# Tuning a nanobody against a liverwort globin

The surface this nanobody covers is built mostly from helices, with small and medium-sized hydrophobic side chains lying among lysines, glutamates and serines. It belongs to a globin domain-containing protein from the liverwort order Marchantiales, and the sequence used here may be just one domain of it.

Target sequence: MAASTFTKEQSQLVIESWQMVKKDSATHSVTFFAKIFEIAPGAKALFSFLKDSDIPFDKNPKLKAHALTVFRLTGDSACMLGEKGAIDALHPKLKELGKKHVGYGVIAAHFDVVKAALLSTIESLLPEDWPAEKKVATCGAWSQAYDELAGVMINEMQAIRDAEKAPAAEEAPEAPAAESKALP

Starting nanobody: ELQLVESGGGLVQAGGSLTVSCAASGFTISDFNMGWSRQAPGKERELVAAINIFGSTKYADTVKGRFTISRDNAKNTLYLQMNSLKPEDTAMYYCAALFFRGGFGSGPDDAYWGQGTQVTVSG

Backbone model:
């Protein structure tokens, strides 16, 4: 099996770890966004419901709802990738999300921040009694899964930008699905 | 099969230079924060250089300006270039895949370690 190919063993590790994490996905989704903001503090400015709020972001109901949606979509989609034909079935949704991210001004580098936050969140929740080898393999499997999902989005975003050179033609952004640093 | 295999250690005169490398198999080094730690006889293991998945680097004060960590993603290999070597740099040097909590101030169970390569600085 080539290193870039999502294996059955990788799929099993994603499924096993996701079953643990999703038991309290509401809490862990907020942890995930906290790590995004730790890596890229400017990302908070991209969420209008955070700008004028007097409450901490981790208590903000709109952030909590958004984080849960993104986290569950990511984890559930990653678990599907071990199924034959799953990435093809996900393509229409992933391309639609890619299109929305162009409207928000998101670039491929923003996906690297989200990836780092995801891997850090998953790693922090793995059982301490797992061998170090299993932890490394599990994080590698999540990295592969994320790259396949994000790759479809990134490819669509690049295709749209290659076809269009007039940035003022893009529509106003809506709430980001994963991450955005540059709202028009 | 997960492996980190260090190489390039040896005997070098004080003031000299040496590059150690670490070949990874079974996983992709660009997915992880990676690092080099060293352990001299009778001392605790000390992280001396780290590179995060974005390519940002960090160094212990004792090696800053002399050591450079880098990686070659095509070869799946991590490097440590060591310049202006001192006798106190003598140690076993270990490649590591650092867990999220890993890095400066982390203990040994916060990383997946290689076998090590000996660097000895005489004189």
């Amino acid at each position: 099996m080539a290193a870039s190919t999502f294996t059955k063993e990788q799929s099993q590790l994603v499924i096993e770890s996701w079953q643990m994490v999703k038991k309290d996905s509401a809490t862990h989704s907020v942890t995930f966004f906290a790590k995004i903001f730790e890596i890229a503090p400017g990302a908070k400015a991209l969420f209008s419901f955070l700008k004028d709020s007097d409450i901490p972001f981790d208590k903000n109901p709109k952030l909590k709802a958004h984080a849960l949606t993104v986290f569950r979509l990511t984890g559930d989609s990653a678990c599907m990738l071990g199924e034959k034909g799953a990435i093809d079935a996900l393509h229409p949704k992933l391309k639609e999300l890619g299109k929305k991210h162009v409207g928000y001004g998101v670039i491929a580098a923003h996906f690297d921040v989200v990836k780092a936050a995801l891997l850090s969140t998953i790693e922090s929740l793995l059982p301490e009694d797992w061998p170090a080898e299993k932890k490394v393999a599990t994080c590698g499997a999540w990295s592969q899964a994320y790259d396949e999902l994000a790759g479809v989005m990134i490819n669509e975003m690049q295709a749209i930008r290659d076809a269009e050179k007039a940035p003022a033609a893009e529509e106003a952004p809506e709430a980001p699905a994963a991450e955005s640093k540059a709202l028009p | 099969e997960l492996q980190l295999v260090e190489s390039g250690g040896g005997l070098v005169q004080a003031g000299g230079s040496l590059t150690v490398s670490c070949a990874a198999s079974g996983f992709t080094i660009s997915d992880f924060n990676m690092g080099w730690s060293r352990q001299a006889p009778g001392k605790e293991r000390e992280l001396v250089a780290a590179i995060n998945i974005f390519g940002s680097t960090k160094y212990a004060d004792t090696v800053k300006g002399r050591f450079t960590i880098s990686r070659d993603n095509a070869k799946n290999t991590l490097y440590l270039q060591m310049n202006s070597l001192k006798p106190e740099d003598t140690a076993m040097y270990y490649c590591a895949a650092l867990f999220f909590r890993g890095g400066f101030g982390s203990g040994p169970d916060d990383a997946y370690w290689g076998q090590g390569t000996q660097v000895t600085v005489s004189g």

Every structure and outcome here is computed rather than measured, with each effect reflecting how a prediction rates the interface.

In the starting model, the binder's Leu2, Phe27, Phe32, Phe99 and Tyr112 gather around the target's Val136. Asp31 in CDR1, the first binding loop, pairs with target Lys115, while Ile53 and Phe54 in CDR2 rest on target Ala116. Each variant is made from the best design so far, called the template, and compared with it. A mutation is carried forward only if it is expected to help.

1. R101F puts an aromatic ring in place of a CDR3 arginine that only grazes the target's Ser124. The mutation is expected to hurt badly. The binder can no longer be placed on the target with confidence. So light a contact does not explain the loss, though a positive charge may suit a region that includes the target's Glu123.

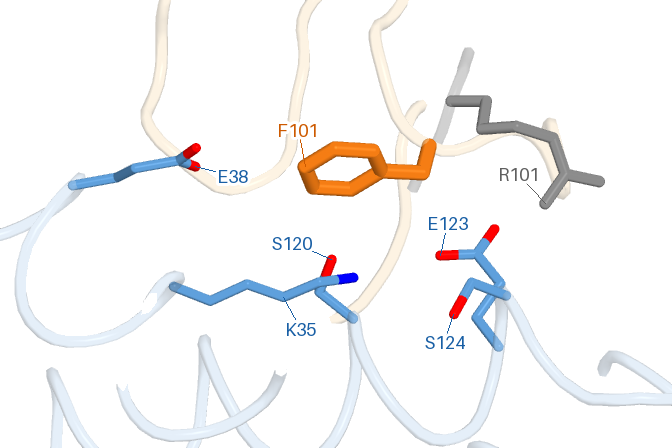
R101F beside target Glu38, Ser120, Glu123 and Ser124, with the old side chain in gray, the new one in orange and the target's residues in blue. Dashes in these pictures mark polar contacts in a single prediction; the text counts only contacts that most of the models share.

2. D110N swaps a carboxylate for an amide at a CDR3 position that has no consistent contact with the target. This is expected to help, and the variant becomes the template. Asn110 hydrogen-bonds to the backbone of target Trp130 and rests against Ala132, while the binder's Phe54 loses touch with target Val113. Asparagine is about the size of aspartate but is neutral and can donate a hydrogen bond, which probably lets it settle closer to the target.

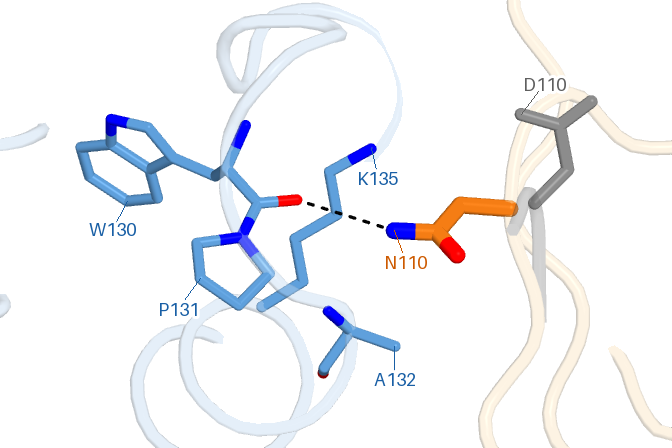
D110N near target Trp130, Ala132 and Lys135, with the old binder laid onto the new pose.

3. F99N brings a small polar side chain to a CDR3 position where phenylalanine lies against the target's Glu123, Lys135 and Val136. It is expected to hurt a great deal, and no reliable binding pose emerges. The ring likely covers the valine and the carbon stems of the two charged residues, which an amide would do poorly.

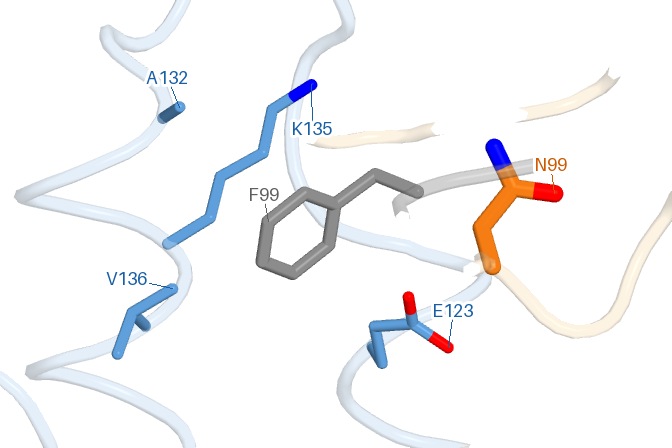
F99N with target Glu123, Ala132, Lys135 and Val136.

4. N110Y replaces the asparagine that contacts the target's Trp130 backbone and Ala132. The change is expected to hurt. Tyr110 instead hydrogen-bonds to target Glu123 and leans on Lys135, which loses its contact with the binder's Phe99. The binder's Arg101 gains a hydrogen bond to the Glu123 backbone but also comes close to the like charge of Lys135. The new bonds apparently do not repay the lost contacts and possible repulsion.

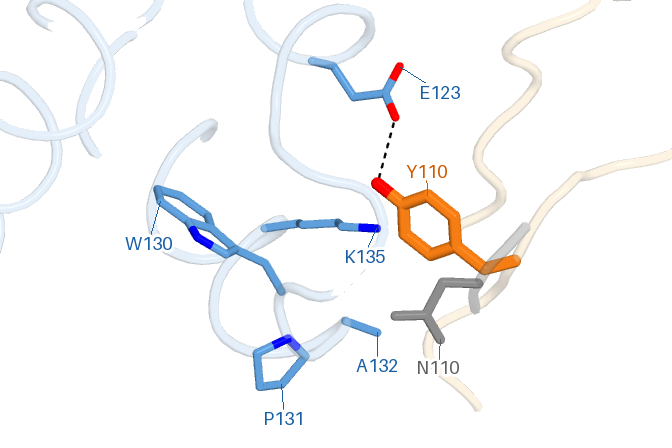
N110Y among target Glu123, Trp130, Ala132 and Lys135.

5. D31F changes the CDR1 aspartate that forms a salt bridge with target Lys115, hydrogen-bonds to Ser143 and touches Leu119. Phenylalanine here is expected to hurt severely, leaving the model unsure where the binder sits. A hydrocarbon ring can make neither polar interaction, which is the likely cause.

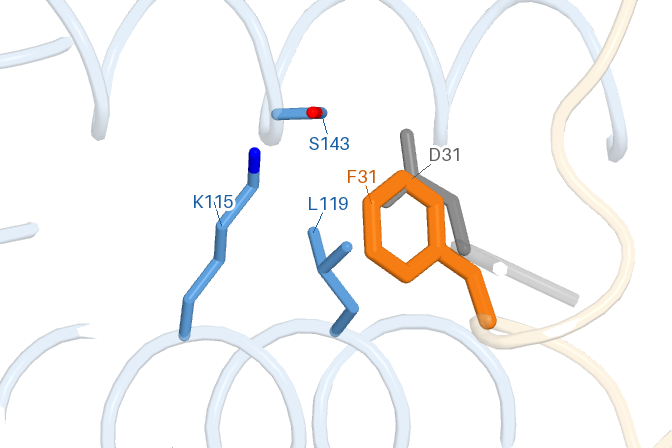
D31F facing target Lys115, Leu119 and Ser143.

6. F32Y adds a hydroxyl to the CDR1 ring that sits on the target's Val136 and Cys139. The addition is expected to hurt greatly. No dependable complex is predicted. The tip of the ring may lie in a snug, nonpolar spot, where a hydroxyl would need more room and would shed water without finding a good partner.

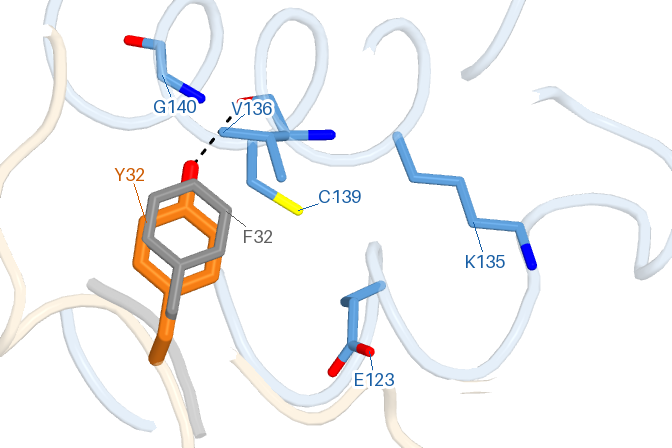
F32Y next to target Lys135, Val136, Cys139 and Gly140.

7. F99A trims the ring covering target Glu123, Lys135 and Val136 down to a methyl group. This is expected to hurt heavily, and the binder's placement becomes uncertain. Since nonpolar alanine fares poorly just as polar asparagine does, the position seems to depend on the bulk and broad face of the ring.

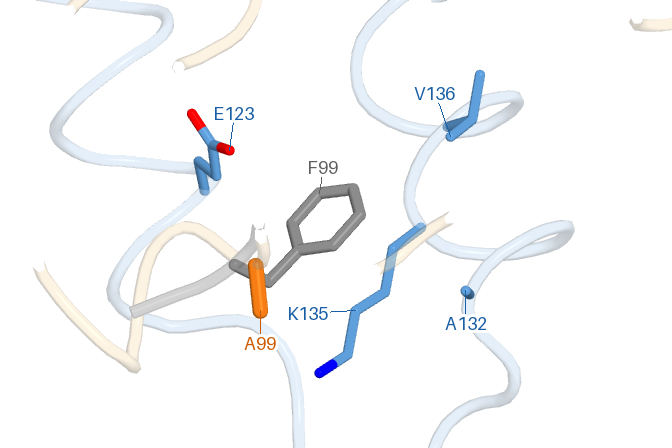
F99A near target Glu123, Lys135 and Val136, with the variant laid onto the earlier design's pose.

8. L98M exchanges a branched CDR3 side chain, which makes no lasting contact with the target, for a flexible, unbranched one. The exchange is expected to hurt sharply. Met98 has no lasting contact either, so the interface offers no explanation. One possibility is that leucine supports the loop that presents its neighbor, Phe99.

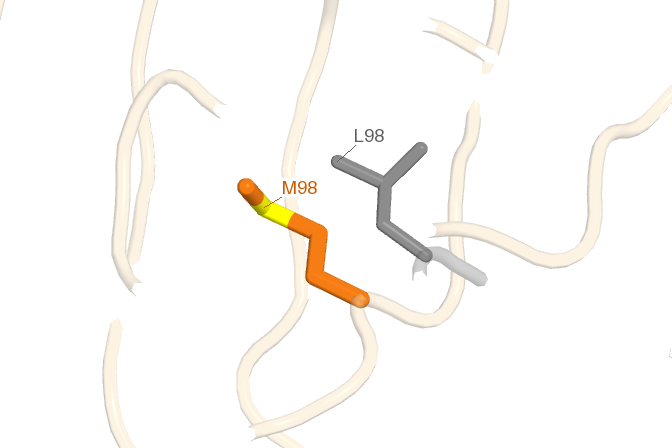
L98M in the binder, with no target residue close enough to be drawn.

9. N110F sets a phenyl ring where asparagine bonds to the backbone of target Trp130 and touches Ala132. It is expected to hurt badly, with no convincing pose for the complex. Both aromatics tried here do worse than the small amide. Tyrosine can at least offer its hydroxyl to target Glu123, which may be why it costs less.

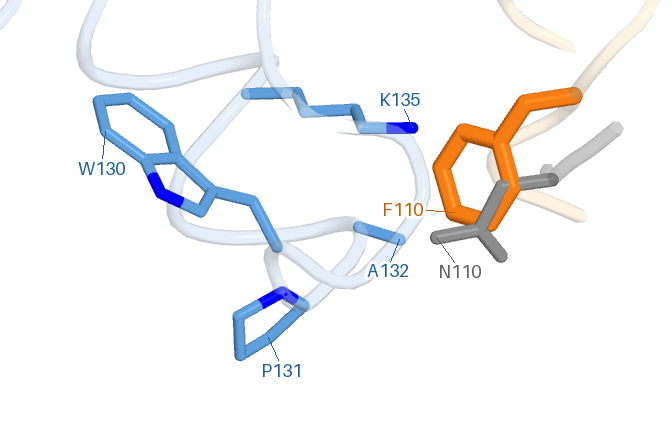
N110F alongside target Trp130, Pro131, Ala132 and Lys135.

10. D31T keeps a small polar residue opposite the target's Lys115, Leu119 and Ser143, but removes the charge behind the salt bridge. Threonine is expected to hurt a great deal. The prediction no longer settles on a trustworthy arrangement. Hydrogen-bonding ability alone seems insufficient, which points to the charge and shape of the carboxylate.

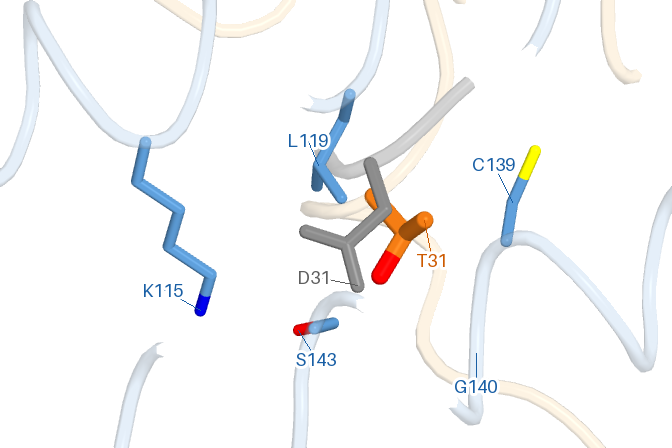
D31T with target Lys115, Leu119, Cys139 and Ser143.

11. F54H alters the CDR2 ring that, in the template, touches target Lys35, Ile39, Ala116 and Ser120. This mutation is expected to hurt. Of those partners, His54 keeps only Ile39. The smaller, more polar ring probably covers too little of this largely nonpolar patch.

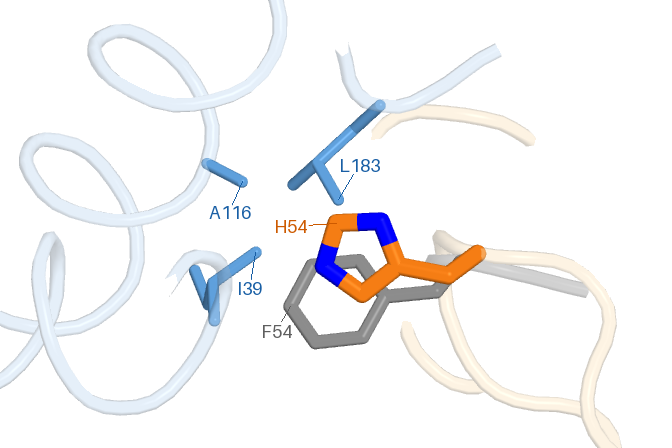
F54H near target Ile39 and Ala116, with the old binder laid onto the new pose.

12. F54W enlarges the same ring over target Lys35, Ile39, Ala116 and Ser120. Tryptophan is expected to help greatly, and the template now carries F54W/D110N. Trp54 keeps the contacts with Ile39, Ala116 and Ser120 and reaches target Glu38 in place of Lys35. The order of histidine, phenylalanine and tryptophan suggests that this patch rewards a broader hydrophobic face.

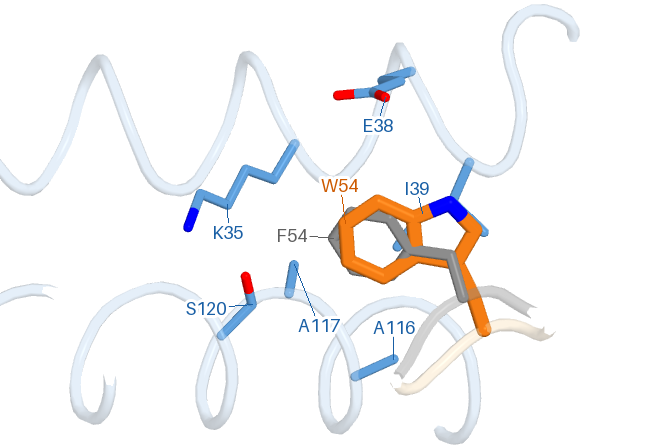
F54W among target Lys35, Glu38, Ile39, Ala116 and Ser120.

13. D31K reverses the charge of the residue that pairs with target Lys115 and contacts Leu119 and Ser143. The reversal is expected to hurt severely, and the model cannot position the binder reliably. Two facing lysines would likely repel. Neutral replacements also fare badly, however, so losing the aspartate may be reason enough.

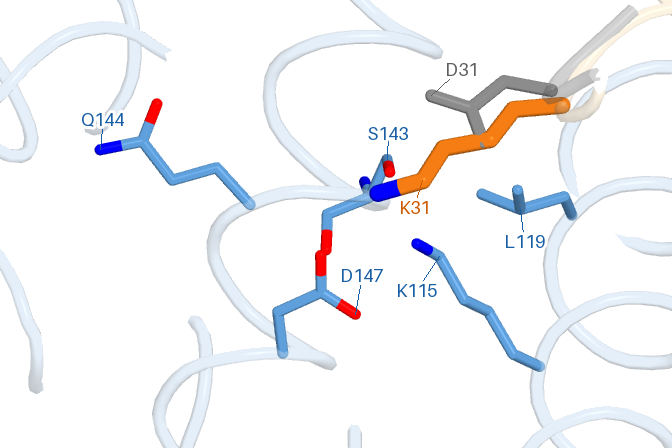
D31K near target Lys115, Ser143 and Asp147, with the variant laid onto the earlier design's pose.

14. F32Y returns, now in the template containing Trp54, where Phe32 still rests on target Val136 and Cys139. Once more it is expected to hurt greatly, and no credible pose results. The gain in CDR2 does not offset it, consistent with a local problem in accommodating the hydroxyl.

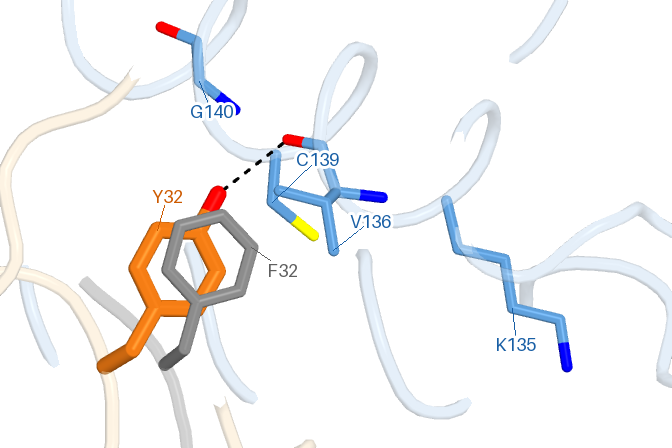
F32Y with target Lys135, Val136, Cys139 and Gly140.

15. F100P places proline at a CDR3 position whose backbone hydrogen-bonds to target Glu123. This is expected to hurt a lot. Pro100 hardly reaches Glu123, and the binder shifts. Its Leu2 and Phe99 pick up target Ala137 and Ala132 respectively, while Ile53 leaves target Leu119 and both Ile53 and Trp54 leave target Ser120. Proline has no backbone NH to donate and restricts the chain's shape, and either property could account for the damage.

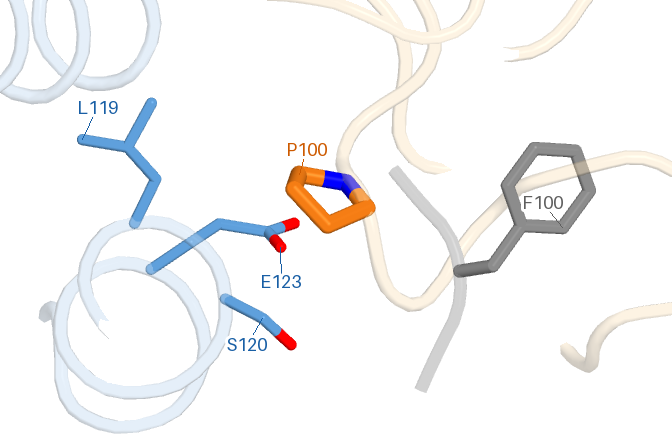
F100P near target Leu119, Ser120 and Glu123, with the old binder laid onto the new pose.

16. A97L lengthens a side chain at the base of CDR3 that only brushes the target's Val136. Leucine is expected to hurt. It does press against Val136, and the binder's Arg101 gains a salt bridge with target Glu128. But Asn110 loses its hold on target Trp130 and Ala132, and Trp54 parts from target Ser120. The leucine may be making its own contact at the expense of the surrounding fit.

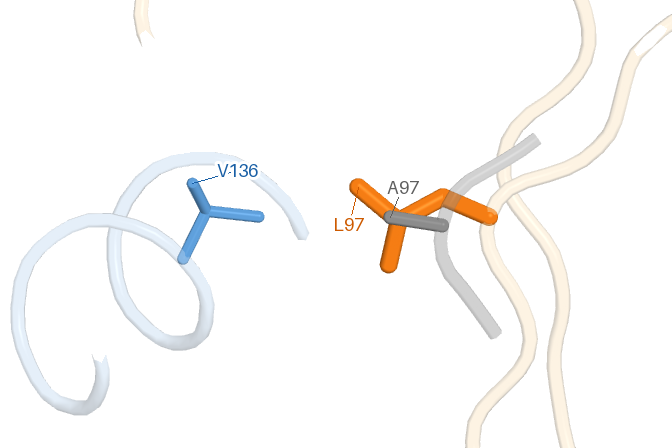
A97L beside target Val136.

17. F27L substitutes an aliphatic side chain for a CDR1 ring that lies against target Val136. The substitution is expected to hurt badly. Leu27 still touches Val136, and the binder's Phe99 and Phe100 gain target Ala132 and Lys35 respectively. In CDR2, however, Ile53 loses target Leu119 and Ser120, and Trp54 also loses Ser120. The ring at position 27 may help set the angle at which the whole binder sits.

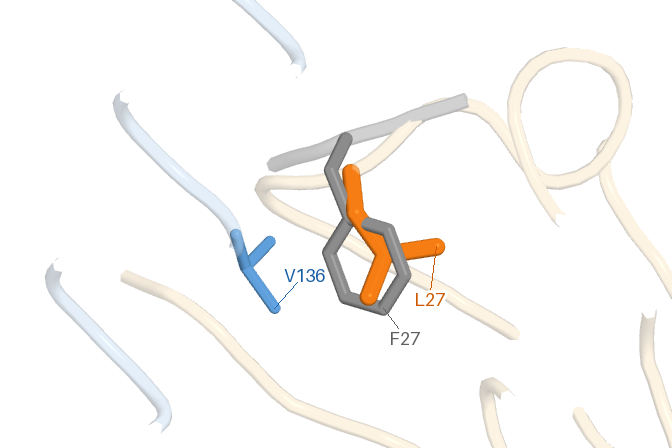
F27L beside target Val136.

18. A97I puts isoleucine in place of the alanine that lightly touches target Val136. It is expected to help, and the mutation is kept. Ile97 itself still only brushes Val136, but the binder's Phe99 gains target Ala132, Phe100 gains target Ser124, and Asn110 hydrogen-bonds to target Lys135. In exchange, Trp54 loses target Ser120, and Arg101 gives up a hydrogen bond to the target's Leu126 backbone and its packing against Glu128. Leucine is the same size and is expected to hurt, so the benefit may come from shape: isoleucine branches next to the backbone and could brace the base of CDR3.

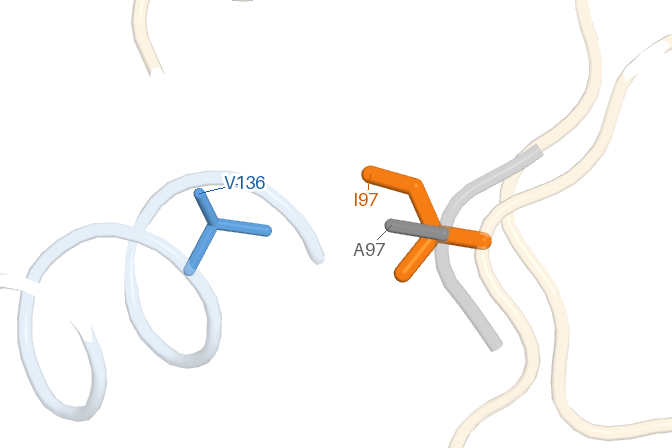
A97I beside target Val136.

The best design overall carries F54W/A97I/D110N. Together these mutations are expected to help greatly relative to the start, and the interface is predicted with confidence.

Final nanobody: ELQLVESGGGLVQAGGSLTVSCAASGFTISDFNMGWSRQAPGKERELVAAINIWGSTKYADTVKGRFTISRDNAKNTLYLQMNSLKPEDTAMYYCAILFFRGGFGSGPDNAYWGQGTQVTVSG

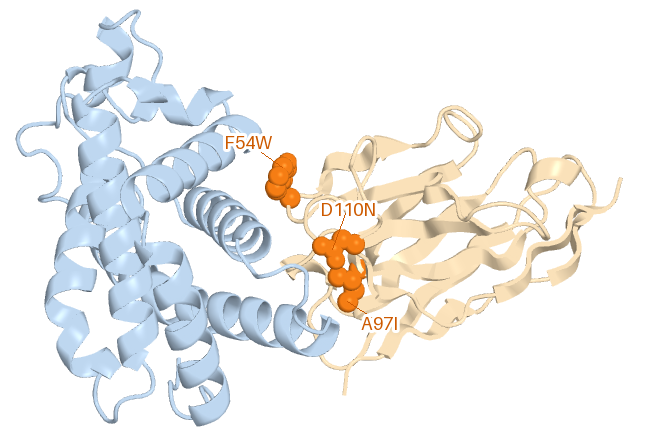
The whole final complex, with the target in pale blue, the binder in pale orange and the side chains of F54W/A97I/D110N as orange spheres.

The predictions favor a binder that surrounds the target's Val136 with aromatic rings, using phenylalanine at binder positions 27, 32 and 99. They also favor two polar anchors: Asp31 facing target Lys115 and Ser143, and a backbone at position 100 that can hydrogen-bond to target Glu123. Over the target's Ile39 and Ala116, a broad tryptophan at binder position 54 does best of the rings tried. Within CDR3, the preferred residues are a small neutral amide at 110, an arginine at 101, which pairs with target Glu128 in the final model, and Ile97 and Leu98, which may act by shaping the loop.

The same predictions argue against removing the charge at binder position 31, adding a hydroxyl at 32, shrinking the rings at 27, 54 or 99, placing proline at 100, or putting aromatics at 101 or 110. Even near matches, such as leucine at 97 or methionine at 98, are expected to hurt, so side-chain shape deserves attention even where a residue makes little contact with the target.